# Shaping a nanobody around a target's tryptophan

A tryptophan sits in a loop of the protein called Discriminator of mRNA degradation, offering its broad aromatic ring to a binding partner. That protein is our target, and our binder is a nanobody (VHH).

Target sequence: MSRLNFTGKKVKVKSSGKCMLSVWRFDEDREYEILMDRQNDLHISDNRCLALCLCITEDGKRLYALGVESIYSIEVIK

Starting nanobody: QVQLVETGGGLVQPGGSLRLSCTASGFTFSSSVMTWYRQAPGKQRELVAVILPSGKEKNYTDSVRGRFTISRDNTKNMVYLQMNSLKPEDTAVYYCNVAGKNSWGQGTQVTVSS

Folding the sequences together gives this model.
């Protein structure tokens, strides 16, 4: 499963409503472009251009932010 | 390639202090959001502290707020966790990382026991 299948696609970020550790600013209705960094890892940039790195699930179909899954849910749009 | 080396762990009595260090390489450290995680035996890894690239914005999980201080030195590519007023429930392996990445060092063991 290739990281290239996600690069250039958009996501929406859903918050659980408990952002006690969160320093990222995402709007739930806003779409964020998936980019690849120099280490070939996927990320999105929040409203202040702060990166949040994304991992691909073992089945290759979904994305998640490791360590903050309880705060942020990642929904791939296209 | 990303490398993360955690040091500074040890055995301390309740109420004691430790300072953890993390040396990072293989990525642009000064523009990265850095984190400390911990994992106790049989439990999921949990986020403990977060620090933004400037070092001015920080946040903590509630169980450590007021006791732990995260800091960074962008000239040395290092992240620190000053842990004060340690409790037995702080016993875990501590890891630093770039937020959201699945690249891990060996971690450093912190054991708080009388």
């Amino acid at each position: 499963m290739s990281r290239l299948n996600f690069t250039g696609k958009k996501v929406k970020v859903k918050s659980s409503g408990k952002c006690m550790l969160s320093v990222w600013r995402f709007d739930e209705d806003r779409e964020y472009e998936i980019l690849m960094d120099r280490q070939n890892d996927l990320h999105i940039s929040d409203n202040r251009c702060l990166a949040l790195c994304l991992c691909i699930t073992e089945d290759g179909k979904r994305l998640y932010a490791l360590g903050v899954e309880s705060i942020y849910s990642i929904e791939v749009i296209k | 390639q990303v490398q993360l080396v955690e040091t500074g762990g040890g055995l301390v009595q309740p109420g004691g202090s430790l300072r953890l260090s993390c040396t990072a390489s293989g990525f642009t450290f000064s523009s990265s959001v850095m984190t400390w995680y911990r994992q106790a035996p049989g439990k999921q890894r949990e986020l403990v502290a977060v620090i933004l690239p400037s070092g001015k914005e920080k946040n903590y999980t509630d169980s450590v707020r007021g006791r732990f201080t995260i800091s960074r030195d962008n000239t040395k590519n290092m992240v620190y966790l000053q842990m004060n007023s340690l409790k037995p429930e702080d016993t875990a392996v501590y890891y630093c990382n770039v937020a959201g990445k699945n690249s891990w060092g060996q971690g450093t063991q912190v054991t708080v026991s009388s």

Numbering runs sequentially along each chain and follows no antibody scheme. Every structure and every effect on binding described here comes from computation, not experiment.

At the start, the binder's Val33 and Ala99 rest against that tryptophan, Trp24. Binder loop CDR1 reaches target Gln39, CDR2 covers the hydrophobic Leu21, Val23 and Leu50, and CDR3 meets Asp37, Asp41, Cys53 and Leu66. Each design applies a few swaps to the baseline, the best binder so far.

## Asn59→Ile, Val98→Ile and Gly100→Ser

Do Asn59→Ile, Val98→Ile and Gly100→Ser make a tighter or a looser binder than the baseline? Looser, by prediction.

In CDR2, Asn59 hydrogen-bonds to the backbone of target Met20, which an isoleucine side chain cannot do. Val98 and Gly100, in CDR3, only graze the target around Cys53. The variant cannot be placed reliably, so the missing bond is just one possible cause.

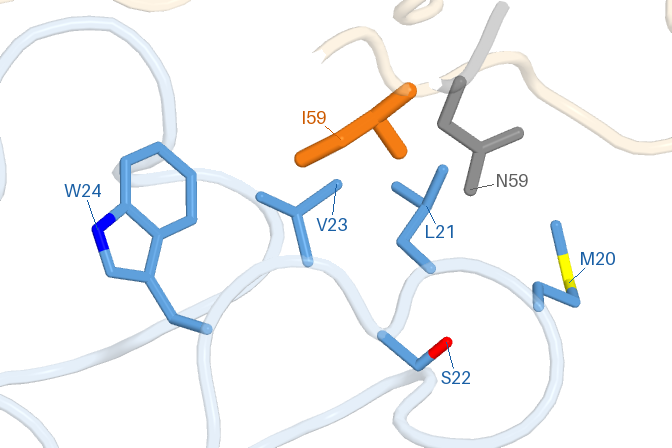
Asn59→Ile near target Met20 and Leu21, with the old side chain gray, the new one orange and target residues blue. The close-ups each come from a single predicted structure, whose polar contacts are dashed; the text goes by what most predictions agree on, which may be fewer bonds.

## Gly100→Ser and Asn102→Ser

Weaker or stronger: the binder with Gly100→Ser and Asn102→Ser? Weaker, the model predicts.

Both CDR3 positions lie by target Leu66, which Asn102 leans against. Serine adds bulk at 100 and shortens the reach at 102. Either could spoil the fit, but no dependable structure emerges to settle it.

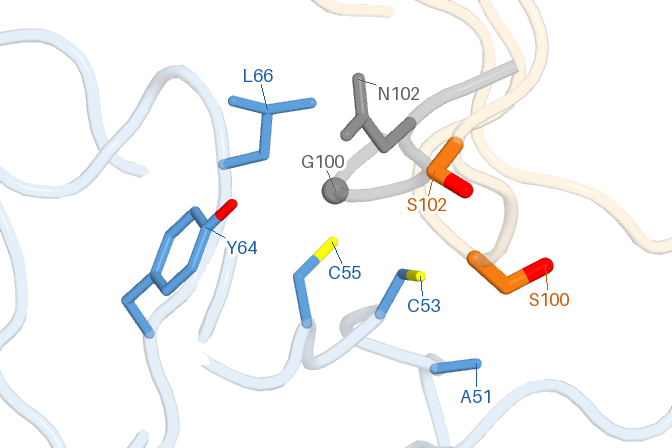
Gly100→Ser and Asn102→Ser near target Cys53, Cys55 and Leu66.

## Gly26→Thr and Phe27→Glu

Is the design with Gly26→Thr and Phe27→Glu stronger or weaker than the baseline? Far stronger in the prediction, and both CDR1 swaps carry forward.

Phe27 only brushes target Gln39, whereas Glu27 lies against target Arg38, forms a salt bridge with it and hydrogen-bonds to its backbone. These gains plausibly outweigh the like charge of target Asp37 close by. Thr26 makes little contact, and the backbone bond to target Gln39 passes from Gly26 to the binder's Ser25.

The whole binder also shifts. Its Ser31 now pairs backbones with target Ala51, while its Tyr37 lets go of target Leu66 and Gly67.

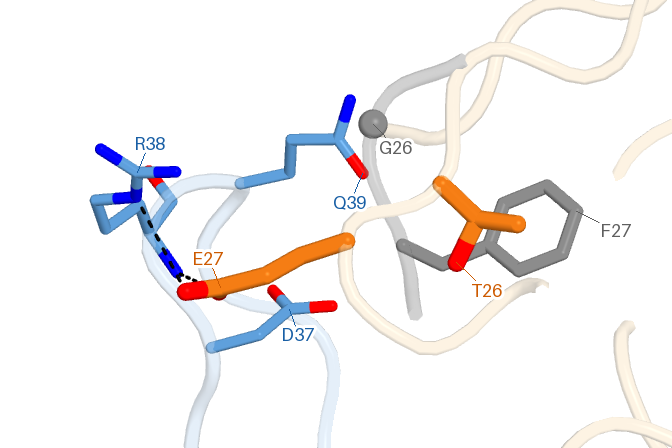
Gly26→Thr and Phe27→Glu by target Asp37, Arg38 and Gln39, with the old binder laid onto the new pose.

## Ser31→Pro, Leu52→His and Gly100→Lys

Which way does binding move with Ser31→Pro, Leu52→His and Gly100→Lys? Sharply downward, as computed.

The baseline's Ser31 and Gly100 make backbone hydrogen bonds with target Ala51 and Leu66, and its Leu52, in CDR2, touches target Val23 and Leu50. Proline lacks a backbone NH, histidine is more polar than leucine, and lysine needs room. Any of these might explain why the variant finds no convincing placement.

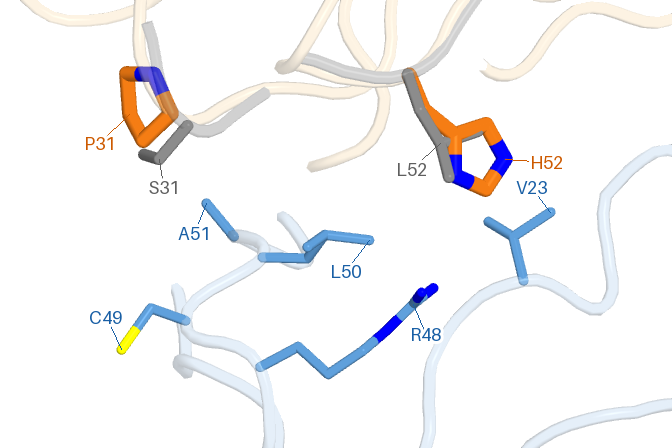
Ser31→Pro and Leu52→His laid onto the baseline's pose, near target Val23, Leu50 and Ala51.

## Ser31→Leu, Glu57→Trp and Asn102→Trp

Could Ser31→Leu, Glu57→Trp and Asn102→Trp boost affinity? No, predicted binding falls steeply.

Replacing Glu57 in CDR2 removes the charge behind a salt bridge with target Arg48. The other swaps put larger groups by target Ala51 and Leu66. Crowding is possible, though the modelled complex is too uncertain to show it.

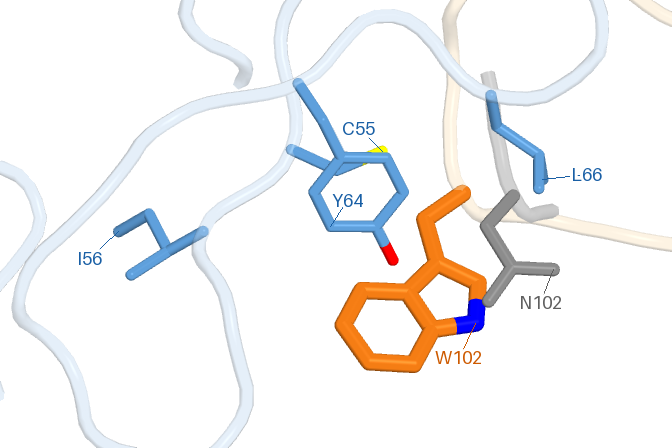
Asn102→Trp near target Cys55, Tyr64 and Leu66.

## Glu27→Phe and Lys101→Glu

Do Glu27→Phe and Lys101→Glu tighten or loosen the baseline's hold? They are predicted to loosen it greatly.

The binder's Glu27 pairs with target Arg38, and its Lys101, in CDR3, with target Asp41. Phenylalanine erases one charge and glutamate reverses the other. Lost charge pairing is a natural inference, although there is no trustworthy structure to check.

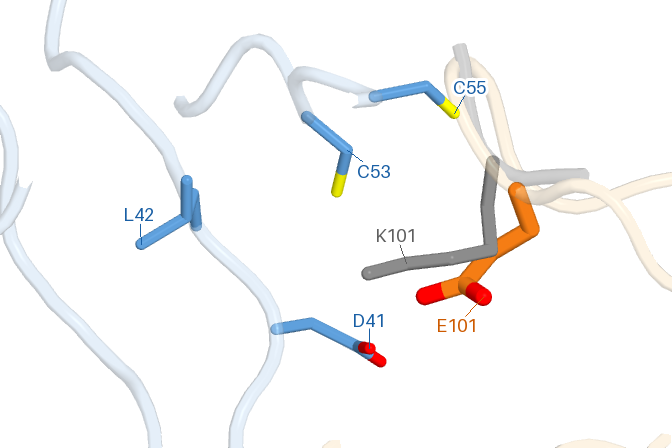
Lys101→Glu near target Asp41 and Cys53.

## Val50→Ala and Gly100→Tyr

Weaker or stronger: the binder with Val50→Ala and Gly100→Tyr? Much weaker, by computation.

Val50 in CDR2 touches target Met20 and Leu21, and alanine offers them less hydrophobic surface. Tyrosine adds a large ring where the binder's backbone bonds to target Leu66. Both changes could hurt, but the new contacts remain unresolved.

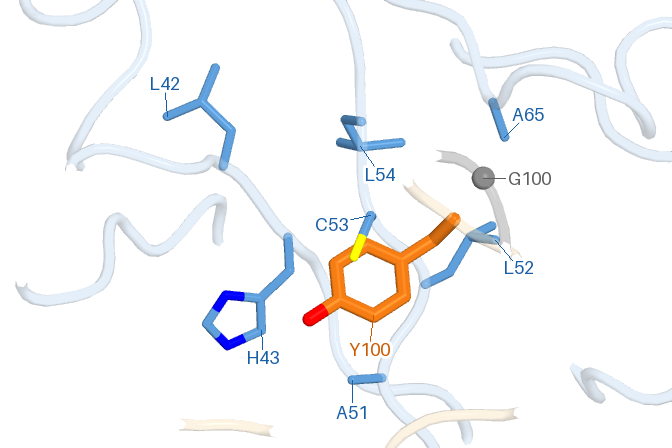
Gly100→Tyr laid onto the baseline's pose, near target Leu52, Cys53 and Ala65.

## Thr26→Val, Ser31→Arg and Val33→Ala

Is the design with Thr26→Val, Ser31→Arg and Val33→Ala stronger or weaker than the baseline? Stronger, as modelled, and it becomes the new baseline.

Arg31 keeps serine's backbone bond with target Ala51. Its long side chain, rich in hydrogen-bond donors, also reaches target His43, Ser45 and the backbone of Cys49, and the residue lies against Cys49 and Ala51. Val26 stays marginal, while Ala33 keeps target Trp24 but gives up Val23 and Leu50. The contacts point toward arginine, but these CDR1 swaps arrive together, so the credit stays shared.

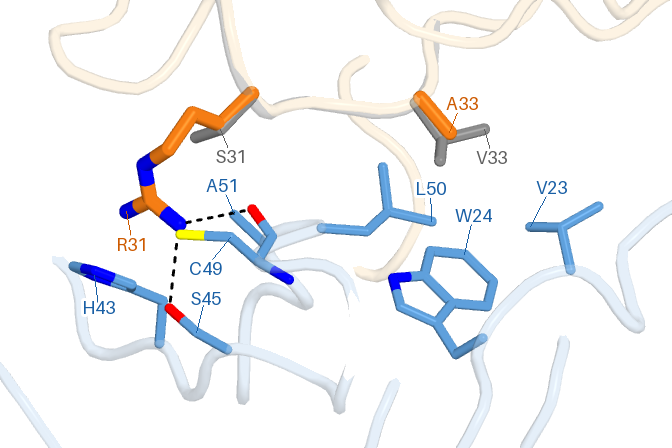
Ser31→Arg and Val33→Ala with target Trp24, His43, Ser45, Cys49 and Ala51.

## Arg31→Gln and Val50→Pro

In which direction do Arg31→Gln and Val50→Pro send binding? Far downward, the model says.

Glutamine is neutral and shorter than arginine, so it may fail to span target His43, Ser45 and Cys49. Proline could distort the binder's backbone where Val50 meets target Leu21. With no credible fit for the variant, both ideas are conjecture.

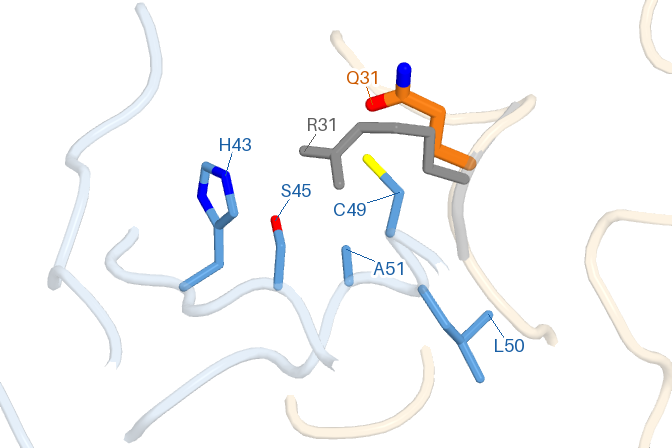
Arg31→Gln laid onto the baseline's pose, near target His43, Ser45 and Cys49.

## Arg31→Lys and Asn102→Val

Could Arg31→Lys and Asn102→Val strengthen binding? No, a large loss is expected.

Lysine keeps the positive charge but lacks arginine's flat, branched tip, which suits the cluster of target His43, Ser45 and Cys49. Charge alone may be too little here. However, valine also replaces an amide beside target Leu66, and the variant's position is too uncertain to separate the effects.

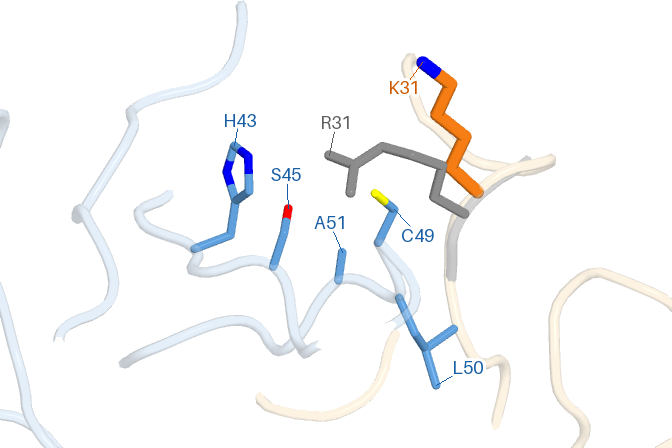
Arg31→Lys near target His43, Ser45 and Cys49.

## Ser32→Asn and Leu52→His

Is the binder tighter or looser with Ser32→Asn and Leu52→His? Much looser, by prediction.

Local contacts explain little: Asn32 in CDR1 skims target Leu50 and Ala51 as serine does, and His52 touches target Val23 as leucine does. The binder shifts, though, and its Ser25 loses the bond to target Gln39. The cost may lie in that wider rearrangement.

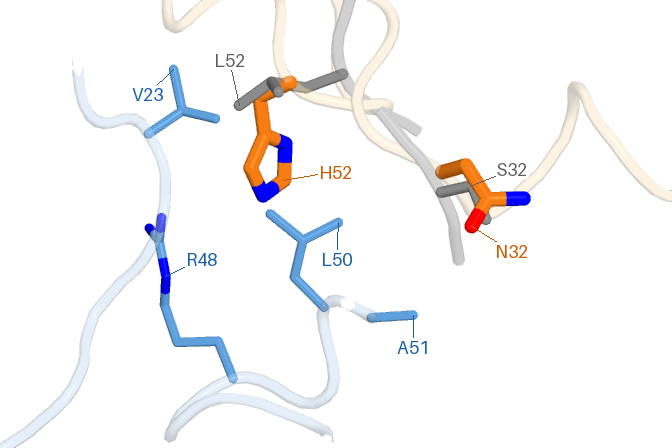
Ser32→Asn and Leu52→His near target Val23, Leu50 and Ala51.

## Thr28→Glu and Arg31→Ser

Weaker or stronger: the binder with Thr28→Glu and Arg31→Ser? Far weaker in the model.

Thr28 in CDR1 rests on target His43, which the binder's Arg31 also engages. Glutamate brings a charge to that spot, and serine is probably too short to keep arginine's side-chain bonds. No reliable arrangement emerges to confirm either effect.

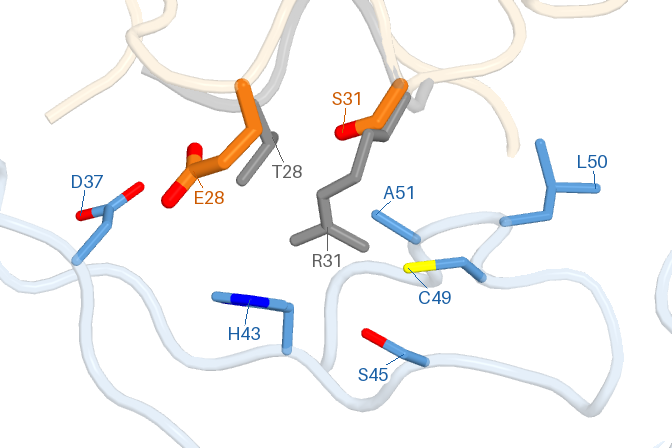
Thr28→Glu and Arg31→Ser laid onto the baseline's pose, near target Asp37, His43 and Ser45.

## Ala33→Val and Val50→Ile

Is the design with Ala33→Val and Val50→Ile stronger or weaker than the baseline? Stronger, as computed, and both swaps are kept.

Restoring Val33 adds target Leu50 to the existing contact with Trp24. Ile50 reaches target Met20 as well as the Leu21 that valine touches. The binder's Ala99 also gains a backbone bond with target Cys53. Slightly larger aliphatic side chains seem to fill this hydrophobic patch better.

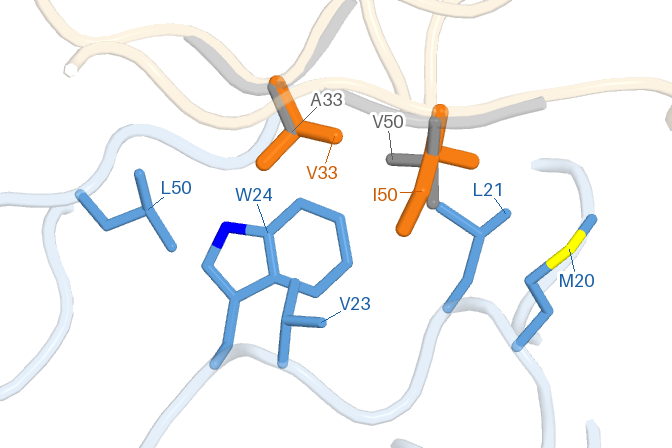
Ala33→Val and Val50→Ile with target Met20, Leu21, Trp24 and Leu50.

## Glu27→Tyr, Lys101→His and Asn102→Val

Which way does binding go with Glu27→Tyr, Lys101→His and Asn102→Val? Downward, according to the prediction.

Tyr27 lies along target Asp37, Arg38 and Gln39 and bonds to Gln39, but drops glutamate's bond to the Arg38 backbone. His101 trades a salt bridge with target Asp41 for a hydrogen bond. Val102 keeps target Leu66 but loses Cys55 and the bond asparagine now makes to Tyr64. The binder's Ala99 also loses its backbone bond. Together, these changes suggest a poorer polar match.

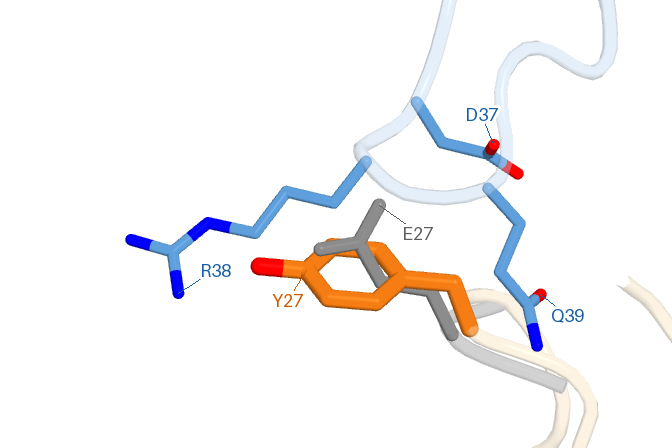
Glu27→Tyr by target Asp37, Arg38 and Gln39.

## Gly100→Trp and Lys101→Met

Could Gly100→Trp and Lys101→Met raise affinity? No, computed binding drops heavily.

Methionine resembles lysine in shape but cannot form its salt bridge with target Asp41. Tryptophan may obstruct the backbone pairing with target Leu66. The variant has no well-defined placement, like every other design here that replaces Gly100.

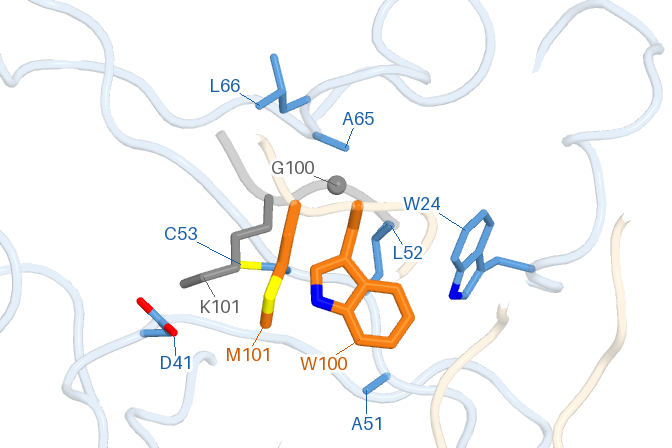
Gly100→Trp and Lys101→Met near target Trp24, Asp41, Cys53 and Leu66.

## Ile50→Gly and Leu52→Phe

Do Ile50→Gly and Leu52→Phe give a tighter or a looser binder? A far looser one, as modelled.

Isoleucine sits against target Met20 and Leu21, whereas glycine scarcely reaches Met20. Phe52 simply keeps leucine's contact with target Val23. Elsewhere, the binder's Thr35 and Asn59 gain contacts, but its Lys101 nears the like-charged target Arg3. Lost hydrophobic contact is a plausible contributor.

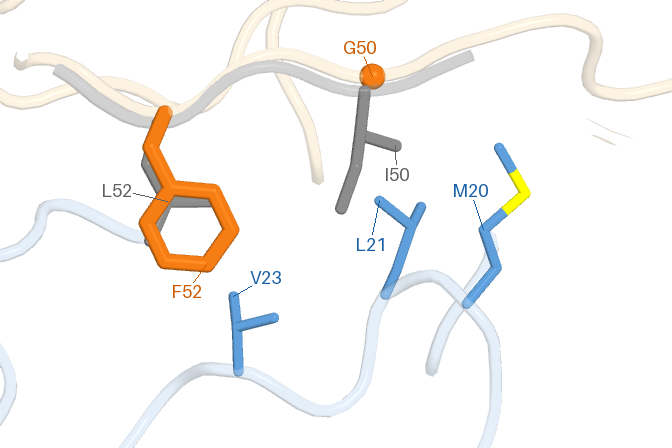
Ile50→Gly and Leu52→Phe near target Met20, Leu21 and Val23.

## Arg31→Asn and Asn59→Gly

Weaker or stronger: the binder with Arg31→Asn and Asn59→Gly? Much weaker, the calculation indicates.

Asn31 holds no steady contact, so arginine's network with target His43, Ser45, Cys49 and Ala51 disappears. Gly59 only skims target Met20, on which asparagine rests. The binder shifts too, consistent with CDR1 losing an anchor.

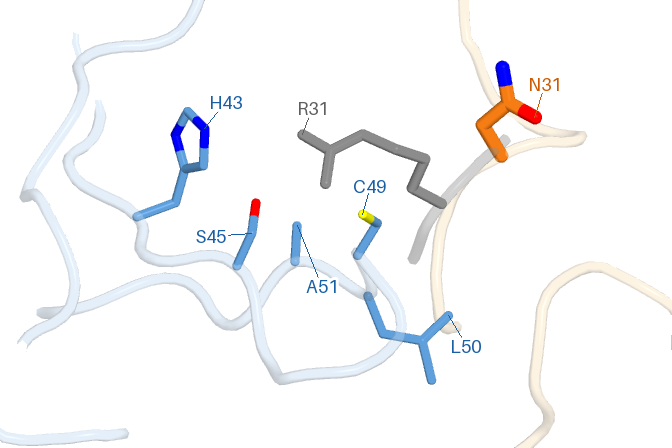
Arg31→Asn near target His43, Ser45, Cys49 and Ala51.

## Arg31→Phe, Leu52→Trp and Asn102→Met

Is the design with Arg31→Phe, Leu52→Trp and Asn102→Met stronger or weaker than the baseline? Far weaker, by prediction.

Phenylalanine cannot supply arginine's bonds to target His43 and Ser45, methionine is a poor hydrogen-bond partner for target Tyr64, and tryptophan adds bulk by target Val23. The complex is poorly defined, but extra hydrophobic surface appears to be no substitute for those bonds.

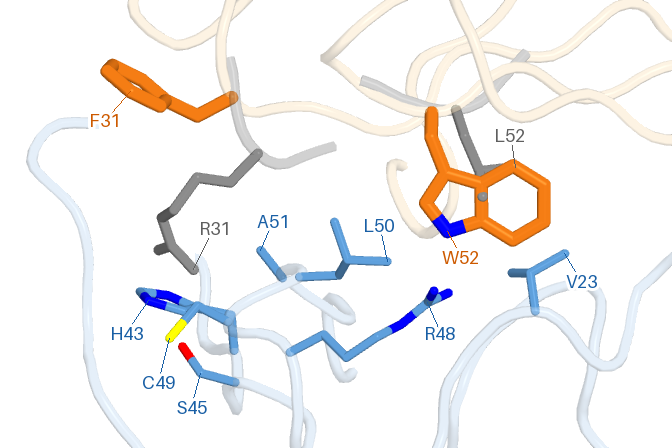
Arg31→Phe and Leu52→Trp near target Val23, His43, Ser45 and Leu50.

## Pro53→Ile and Ala99→Thr

In which direction does binding move with Pro53→Ile and Ala99→Thr? Steeply downward, in the model.

Ile53 in CDR2 keeps proline's contact with target Leu50. Thr99 in CDR3 still touches target Trp24 but loses alanine's backbone bond with Cys53, and the binder's Arg31 no longer lies against target Cys49. Threonine's branch or the loss of proline's rigidity may disturb the loops, though these modest contact changes do not fully explain so large a drop.

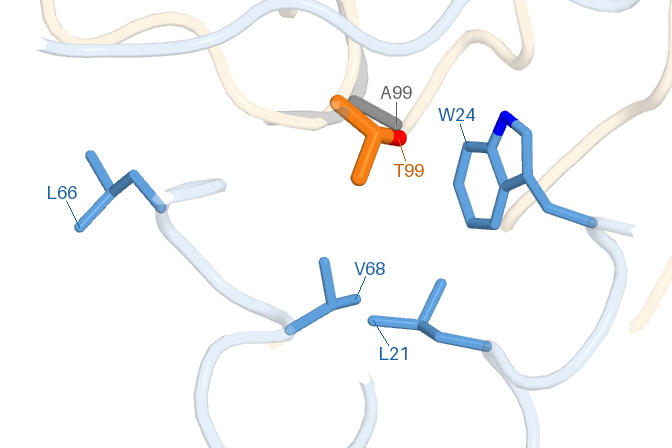
Ala99→Thr near target Leu21, Trp24 and Leu66.

## What this target wants from a binder

The best design overall is the baseline reached with Ala33→Val and Val50→Ile, and it is predicted to bind far better than the start. Its net changes are Gly26→Val, Phe27→Glu, Ser31→Arg and Val50→Ile.

Final nanobody: QVQLVETGGGLVQPGGSLRLSCTASVETFSRSVMTWYRQAPGKQRELVAIILPSGKEKNYTDSVRGRFTISRDNTKNMVYLQMNSLKPEDTAVYYCNVAGKNSWGQGTQVTVSS

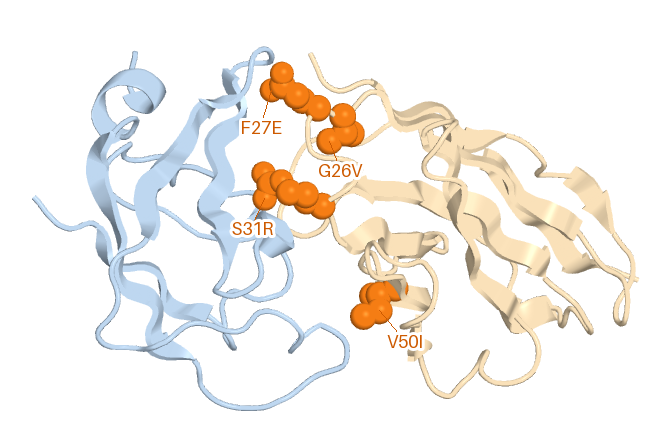
The final complex, with the target pale blue, the binder pale orange and side chains that differ from the start as orange spheres.

Every design combines swaps, so preferences at single positions are inferences. In CDR1, the predictions favor glutamate at 27 beside target Arg38, and arginine at 31 to bond with target His43, Ser45 and Cys49. The binder's Ser25 and Thr28 support them at target Gln39 and His43, while Val26 makes little contact.

On the target's hydrophobic patch of Met20, Leu21, Val23, Trp24 and Leu50, they favor moderate aliphatic side chains: the binder's Val33, Leu47, Ile50, Leu52 and Pro53.

In CDR3, they favor small residues, Ala99 and Gly100, whose backbones pair with target Cys53 and Leu66. Lys101 supplies a positive charge for target Asp41, Asn102 offers an amide to target Tyr64, and the framework's Trp104 covers target Leu66.

The predictions disfavor designs that enlarge binder position 99 or 100, put an aromatic ring at 27 or 52, shrink 50, or replace Arg31, Lys101 or Asn102. Added bulk appears most useful where it reaches a matching partner and leaves the backbones free to pair.